# Side-chain variations in a minibinder for Rcas_0037

The target is the UPF0758 protein Rcas_0037 from *Roseiflexus castenholzii*.

Target sequence: MTDYHIRIRELPATDKPRERLRASGAAALADAELLAILLRVGVEGVNAIQLAQQLLVEFGGWSGLQRAGFEELAQRRGMGEAKTAQLKAALEIGRRLLLASGEERFQIRSPTDAAQLMQIEMSHLDQEQLRAICLDTKNRVQKIQTVYVGSLNASMVRIGEVFKEAIRLNSASIIVVHNHPSGDPTPSPEDIVVTRQMIEAGRLLDIDVLDHLVIGNGRFVSMRERGLAFIKP

Starting binder sequence: MPKGRPITKEEFMELYNESSPERQKFFRKLGKLAFGGPGLSKEEKENFQRRLMRFIEKNPKDRRNQ

In silico complex, binder last:
């Protein structure tokens, strides 16, 4: 179907997203207006706001744009590598700001939720990292803390560092996550030993260790679901 | 701030001495965090001490074996 050539000047002058942002603040803008600012320009026959609207509908909003692959977005008419990079960078900035603030909108209801949160950034790391997701009483993310970079070991010094931020934030629970650079998420015997130690420390601290996720390449393992180190719910 | 009072150093040592050797290993590291050196502010140390006290209150049967 041929897109209609509707010129942007047919809209009131007060409908320009950059001018509206300056006058009324970013919170006053619709999603398509915010996205249009990021895209800057449209494509022949489709202005930046129209392109933004099409992307939001086609991909199912911000979450769909975040899940979409780089090549998938870049191949879409009107996008290309530059606009795709700008969009992906902006979404990552938003994710980091949300996690830094401890915003309660990120609620973890399942191992899949936690894995989706972590997999994009951890599945491609070239070194093992251990991270703790600090959660409040509603399982909302307060902070994601990188605890350790390097191979896991059973040192009790490492156990104290796992809980340090949870203590600072008065967290109810944590989820522990680490990656295997090999891409294989199968937990090692040492992973099981370390996890048991973390669970016991959590018991002593009254901070529940809800799960330990191992992140591979495009896959993950929940140690709780596998009955590794965890007692069945 | 967590409910309850902070565990005292004396109470922590009683808990430590009643614990299995394996649990004592945990308590040596945790004790440094709760009462000793760098890493936590005074308020954070008290928060940690309150959590340990809550463990004792929730697990009276487990004190001798844990």
């Amino acid at each position: 179907m041929t897109d209609y050539h509707i010129r942007i000047r047919e809209l009131p002058a007060t409908d320009k997203p950059r001018e509206r942002l300056r006058a009324s603040g970013a919170a006053a803008l619709a999603d398509a207006e915010l996205l249009a600012i990021l895209l800057r320009v449209g494509v022949e026959g489709v202005n930046a706001i129209q392109l933004a609207q099409q992307l939001l509908v086609e991909f199912g909003g911000w979450s769909g744009l975040q899940r979409a692959g780089f090549e998938e977005l870049a191949q879409r008419r009107g996008m290309g590598e530059a606009k795709t990079a700008q969009l992906k960078a902006a979404l990552e900035i938003g994710r980091r700001l949300l996690l830094a603030s401890g915003e309660e909108r990120f609620q973890i209801r399942s191992p899949t939720d936690a894995a989706q949160l972590m997999q994009i950034e951890m599945s491609h790391l070239d070194q093992e990292q251990l991270r703790a997701i600090c959660l409040d009483t509603k399982n909302r993310v307060q902070k994601i803390q990188t605890v350790y970079v390097g191979s896991l070991n059973a040192s009790m010094v490492r156990i104290g560092e796992v809980f340090k931020e949870a203590i600072r934030l008065n967290s109810a629970s944590i989820i522990v996550v680490h990656n295997h650079p090999s891409g294989d998420p199968t937990p090692s015997p040492e992973d099981i030993v370390v996890t048991r130690q973390m669970i016991e420390a959590g018991r002593l601290l009254d901070i529940d260790v809800l799960d330990h996720l191992v992140i591979g390449n495009g896959r993950f393992v929940s140690m709780r679901e596998r009955g590794l180190a965890f007692i069945k719910p | 701030m967590p409910k309850g009072r902070p565990i005292t150093k004396e109470e922590f040592m009683e808990l430590y001495n009643e614990s299995s050797p394996e649990r004592q290993k945990f308590f040596r590291k945790l004790g440094k965090l709760a009462f000793g050196g760098p890493g936590l502010s005074k308020e954070e140390k008290e928060n940690f001490q309150r959590r340990l006290m809550r463990f004792i209150e929730k697990n009276p049967k487990d004190r001798r074996n844990q």

All structures and effects on binding described here are computed predictions, not measurements.

## 1. K25→M + F55→Y

If K25→M + F55→Y were made in the starting binder, predicted binding would remain just as poor. Neither sequence can be placed on the target with confidence, so there are no reliable contacts to compare for these mutations in binder helices 2 and 3. The starting design remains the reference, the best design so far, from which each candidate is made.

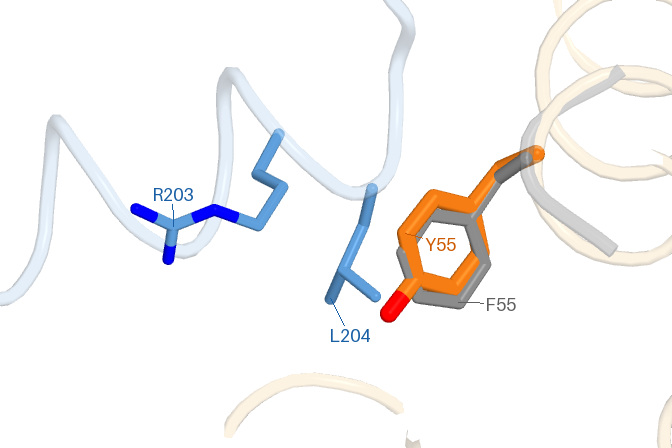
Binder mutation F55→Y near target R203 and L204, with the old side chain in gray, the new one in orange and target residues in blue. The close-ups each come from a single predicted structure, whose polar contacts are dashed; some don't hold up in repeat predictions, and the text doesn't count them.

## 2. M1→L + D62→T

Predicted affinity after M1→L + D62→T is as low as before. One mutation exchanges hydrophobic residues in the binder's N-terminal loop, and the other removes a negative charge from helix 4. The binder still finds no definite position on the target, and neither is kept.

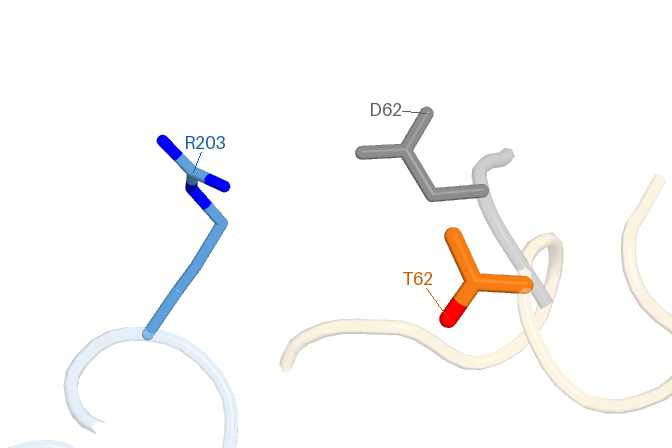
Binder mutation D62→T near target R203.

## 3. L30→V

The computed verdict on L30→V is equally poor binding. Shortening this aliphatic side chain in helix 2 leaves the binder's placement uncertain, so the candidate says little about what the position prefers. L30 stays.

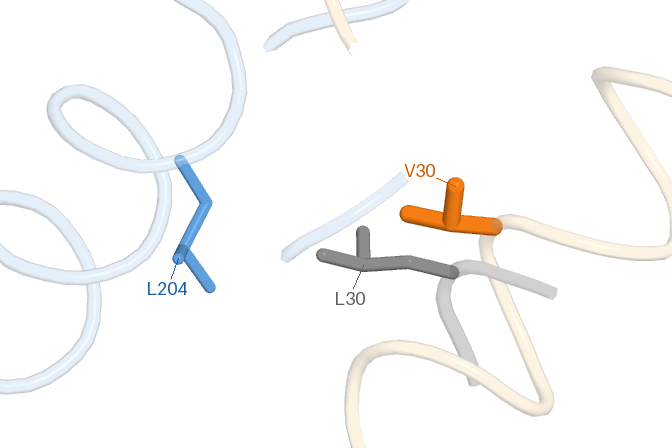
Binder mutation L30→V near target L204.

## 4. F26→V + E44→F

If F26→V + E44→F is introduced, the prediction is a large improvement in binding. The binder now adopts a defined position. Its V26, in helix 2, rests against target Q197, E200 and A201, while its F44, in helix 3, lies against target K164, I167 and R168.

Valine may fit where a phenyl ring is too bulky, and phenylalanine at 44 can cover both the isoleucine and the hydrocarbon stems of the two basic residues. The mutations arrive together, so neither can be given the credit alone. This candidate becomes the reference.

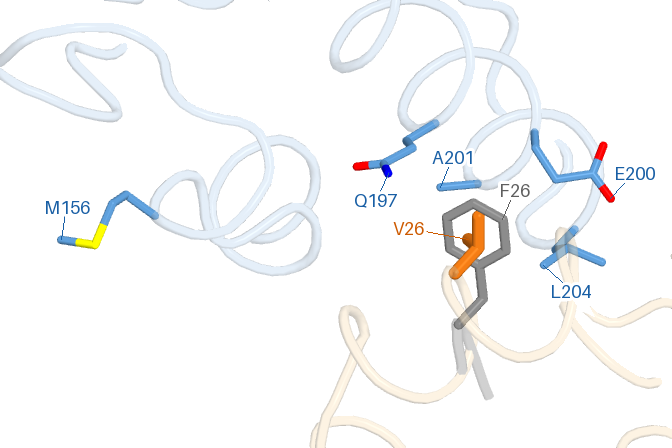
Binder mutation F26→V with target M156, Q197, E200, A201 and L204.

## 5. K29→E

If K29→E were made, predicted binding would be essentially untouched. In binder helix 2, lysine's contact with target I159 gives way to a salt bridge between glutamate and target R158. However, binder K32 also comes near the like charge of R158, and binder V26 loses contact with target Q197 and E200, while binder R23 is relieved of its closeness to target R203. These gains and losses may cancel, and the reference is unchanged.

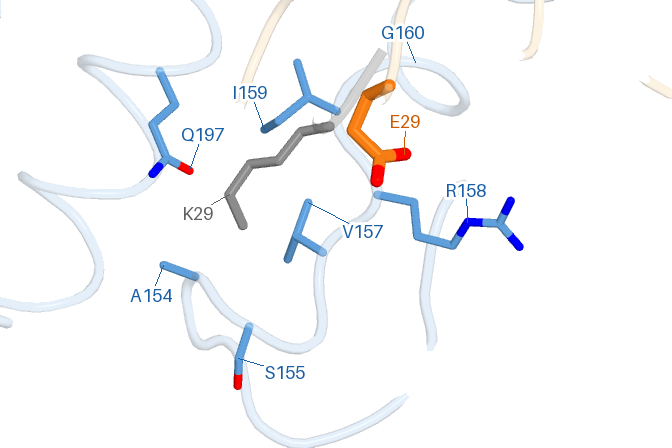
Binder mutation K29→E with nearby target residues, including R158, I159 and Q197.

## 6. K29→T

Modelled affinity after K29→T is reduced. Threonine still touches target I159, and binder V26 even gains contact with target L204, so the contacts do not explain the decline. Threonine's lower helix propensity, relative to both lysine and glutamate, is one possible cause. The mutation is dropped.

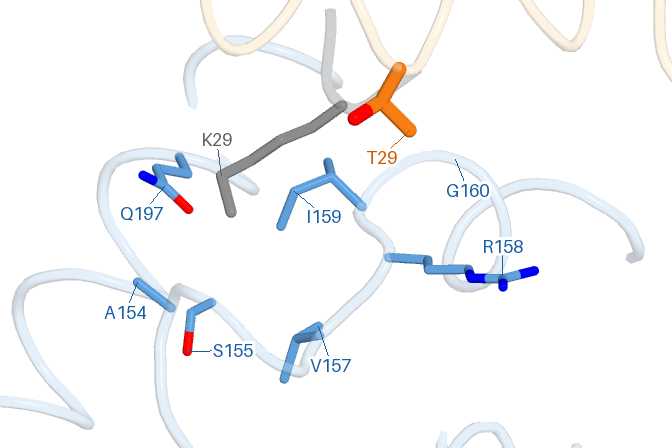
Binder mutation K29→T with nearby target residues, including R158, I159 and G160.

## 7. F27→L

The predicted verdict on F27→L is improved binding. Both side chains reach from binder helix 2 to target L204, so the partner is the same. The smaller leucine may simply fit that aliphatic surface better than a flat, rigid ring does. L27 joins the reference.

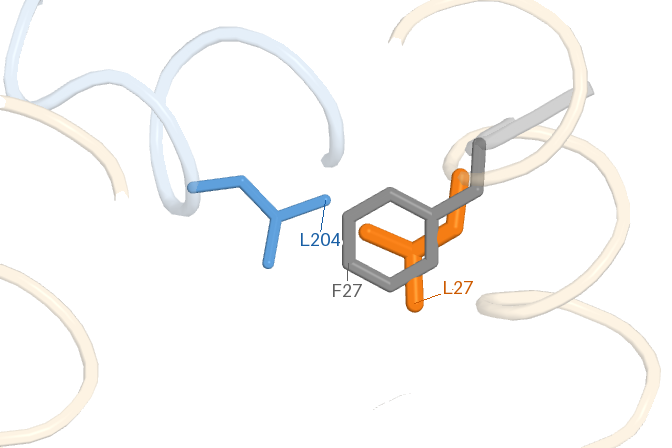
Binder mutation F27→L beside target L204.

## 8. L27→F + L30→F

If L27→F + L30→F is introduced, binding is expected to be impaired. Binder position 27 still meets target L204. Binder L30 touches target A201, L204 and L205, whereas F30 keeps only the first two, and binder R54 no longer packs against target D206.

Restoring F27 undoes the preceding gain and could account for the decline by itself, so the effect of F30 is unresolved. Both leucines stay.

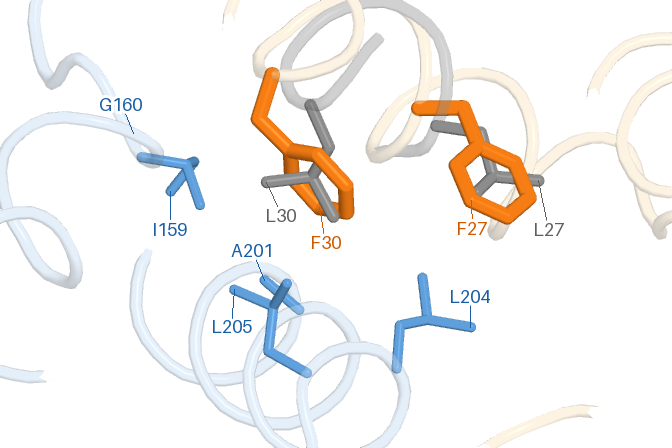
Binder mutations L27→F + L30→F with target I159, G160, A201, L204 and L205.

## 9. F55→Y

If F55→Y were made alone, predicted binding would be compromised. Either ring, projecting from binder helix 3, lies against target R203 and L204. Elsewhere, binder K29 loses its hydrogen bond to the backbone of target A154. The added hydroxyl gains no evident partner, but the local contacts offer no clear reason for the loss. F55 is retained.

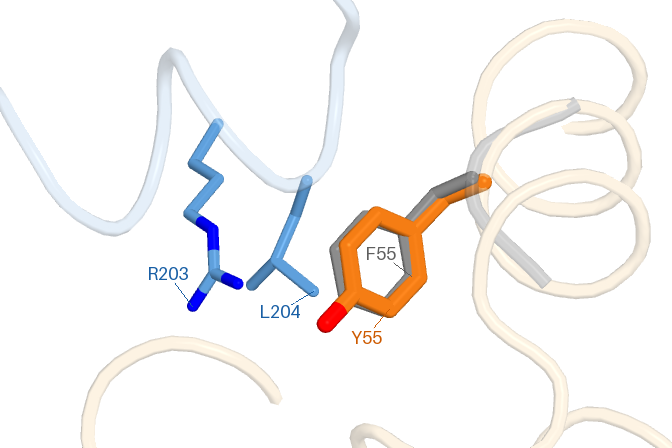
Binder mutation F55→Y beside target R203 and L204.

## 10. N59→H

Computed affinity after N59→H is about the same. This loop position follows binder helix 3, and neither side chain makes lasting contact with the target, which probably explains the indifference. Binder Q66 gains contact with target E200, while binder L30 loses contact with target L204. The reference keeps N59.

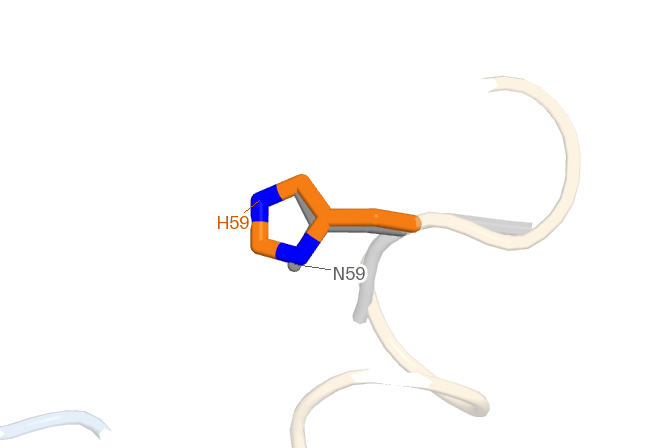
Binder mutation N59→H, with no target residue near enough to be shown.

## 11. V26→S

The modelled verdict on V26→S is greatly reduced binding. Valine sits against target Q197, E200 and A201, whereas serine only grazes Q197, E200 and L204. Other parts of helix 2 loosen too: binder R23 leaves target L204, and binder K29 loses its hydrogen bonds to target Q197 and the A154 backbone.

A small polar side chain probably cannot replace the surface that valine's methyl groups bury, which suggests that this position helps seat the helix. V26 stays.

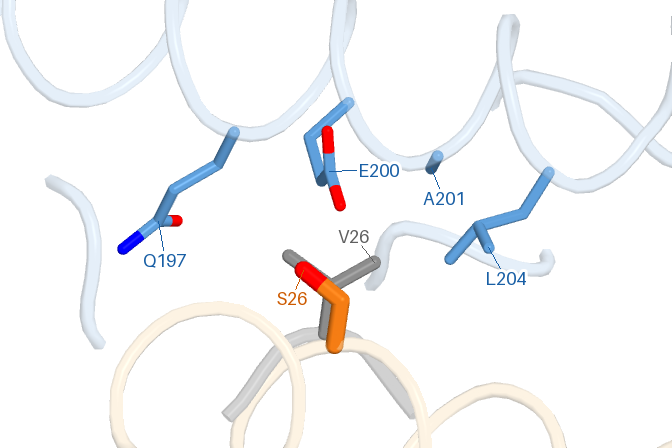
Binder mutation V26→S with target Q197, E200, A201 and L204.

## 12. K29→E

If K29→E is introduced into the present reference, the prediction is improved binding. Lysine's contact with target I159 and its hydrogen bonds to Q197 and the A154 backbone are given up, and glutamate only brushes target R158 and G160. Meanwhile, binder R51 gains contact with target I167.

A negative charge may suit the neighborhood of R158, although the contacts alone do not explain the gain. The same mutation is neutral in candidate 5, which carries F27 and forms a salt bridge to R158, so its value appears to depend on the background. E29 is carried forward.

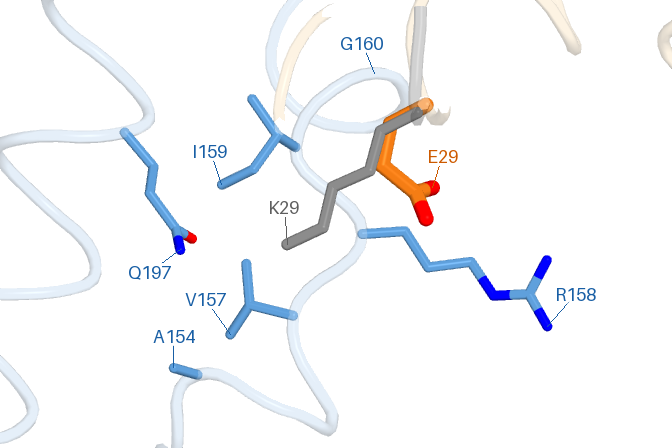
Binder mutation K29→E with nearby target residues, including A154, R158, G160 and Q197.

## 13. L52→V

If L52→V were made, binding would be expected to weaken. Both side chains, in binder helix 3, make only glancing contact with target L204 and L205. Elsewhere, binder V26 parts from target Q197, and binder R51 from target I167. The charge rearrangement of candidate 5 recurs, including the approach of binder E29 and K32 to target R158.

The shorter, β-branched valine may alter how the binder's helices sit together, making the effect indirect. L52 is kept.

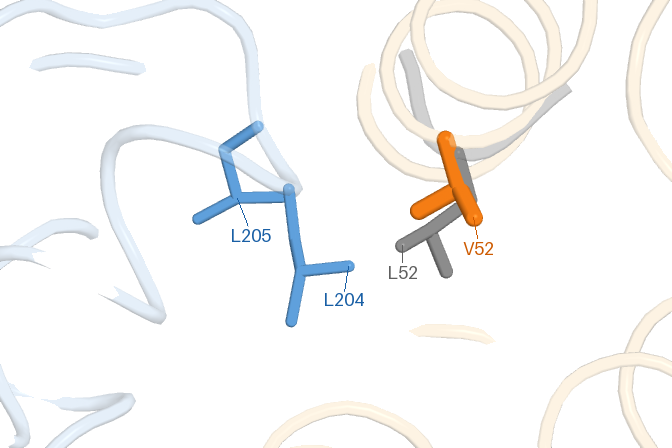
Binder mutation L52→V near target L204 and L205.

## 14. F48→V

Predicted affinity after F48→V is improved. In binder helix 3, phenylalanine touches target I167 and L205, while valine touches only I167. Binder R51 also loses its contact with I167. The contacts therefore do not account for the gain, though a smaller side chain might let the helix settle with less crowding. This candidate becomes the reference.

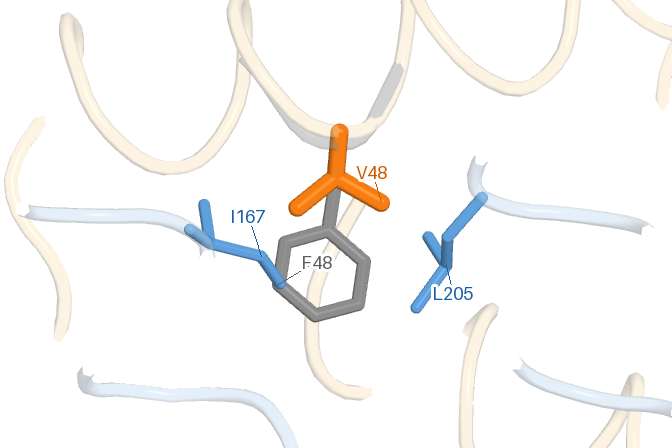
Binder mutation F48→V with target I167 and L205.

## 15. F55→Y

The computed verdict on F55→Y, now alongside E29 and V48, is roughly unchanged binding. The ring again rests on target R203 and L204. Binder Q66 gains packing and hydrogen bonds with target R203, while binder R23 and V26 lose contact with target L204. Compensation by Q66 may be why tyrosine is tolerated here and not in candidate 9. The reference keeps F55.

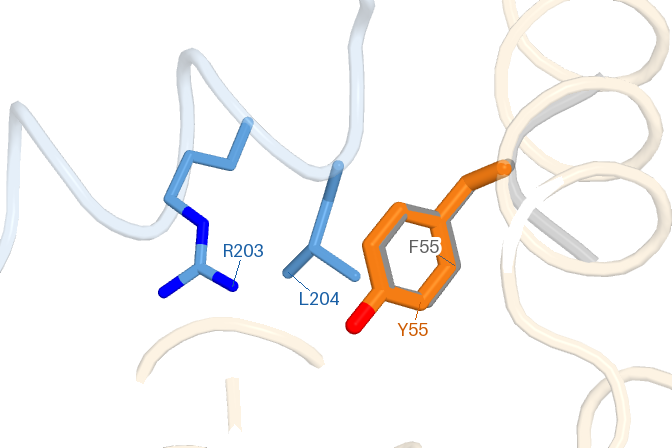
Binder mutation F55→Y with target R203 and L204.

## 16. L30→W

If L30→W is introduced, the modelled result is impaired binding. Tryptophan keeps leucine's target partners A201, L204 and L205, reaches I159, G160 and F163, and forms a hydrogen bond to the A201 backbone. Binder R51, L52 and N59 also gain interactions.

However, binder V26 loses target Q197 and E200, and binder L33 loses target G160. The bulky indole may gain its contacts by displacing its neighbors on helix 2. L30 is retained.

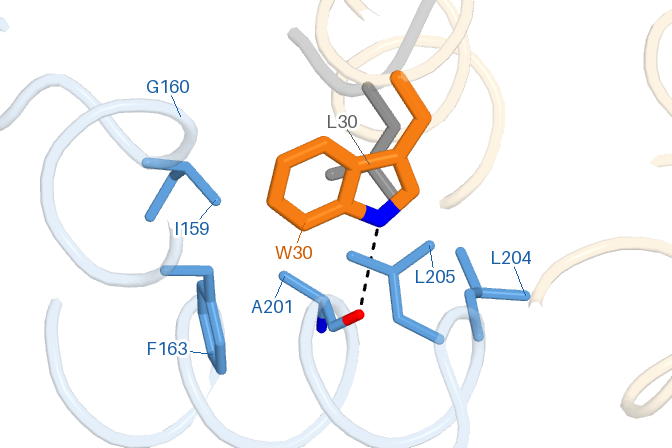
Binder mutation L30→W with target I159, G160, F163, A201, L204 and L205.

## What the predictions favor

The best design overall is candidate 14, which carries F26→V + F27→L + K29→E + E44→F + F48→V. It has a confidently modelled interface and is predicted to bind far better than the starting design.

Final binder sequence: MPKGRPITKEEFMELYNESSPERQKVLRELGKLAFGGPGLSKEFKENVQRRLMRFIEKNPKDRRNQ

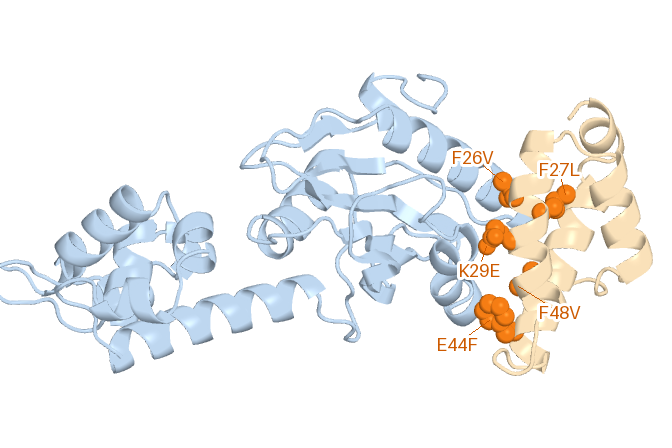
The final complex, with the target in pale blue, the binder in pale orange and the side chains that differ from the start as orange spheres.

The predictions favor a center of modestly sized aliphatic side chains. On binder helix 2, V26, L27 and L30 cover the target patch formed by A201, L204 and L205, and L33 extends to target G160 and K164. On helix 3, valine is preferred to phenylalanine at 48, against target I167, and leucine to valine at 52, beside target L204. Aromatic rings find room at the flanks, with binder F44 over target K164, I167 and R168, and binder F55 over target R203 and L204.

Polar contacts surround this center in the final model, although the following residues are never varied. Binder R23 forms a salt bridge with target E200, as binder R54 and K58 do with target D206. Binder N47 hydrogen-bonds to the backbone of target I167, and binder R51 to target N170 and the backbone of L205 and D206.

At binder position 29, the predictions favor glutamate once L27 is present, and disfavor threonine. They argue most strongly against serine at 26, and also against phenylalanine at 27 or 48 and tryptophan at 30, while tyrosine at 55 is neutral at best. For this target, they favor compact hydrophobic side chains that fit alongside their neighbors over larger ones that merely touch more of the surface.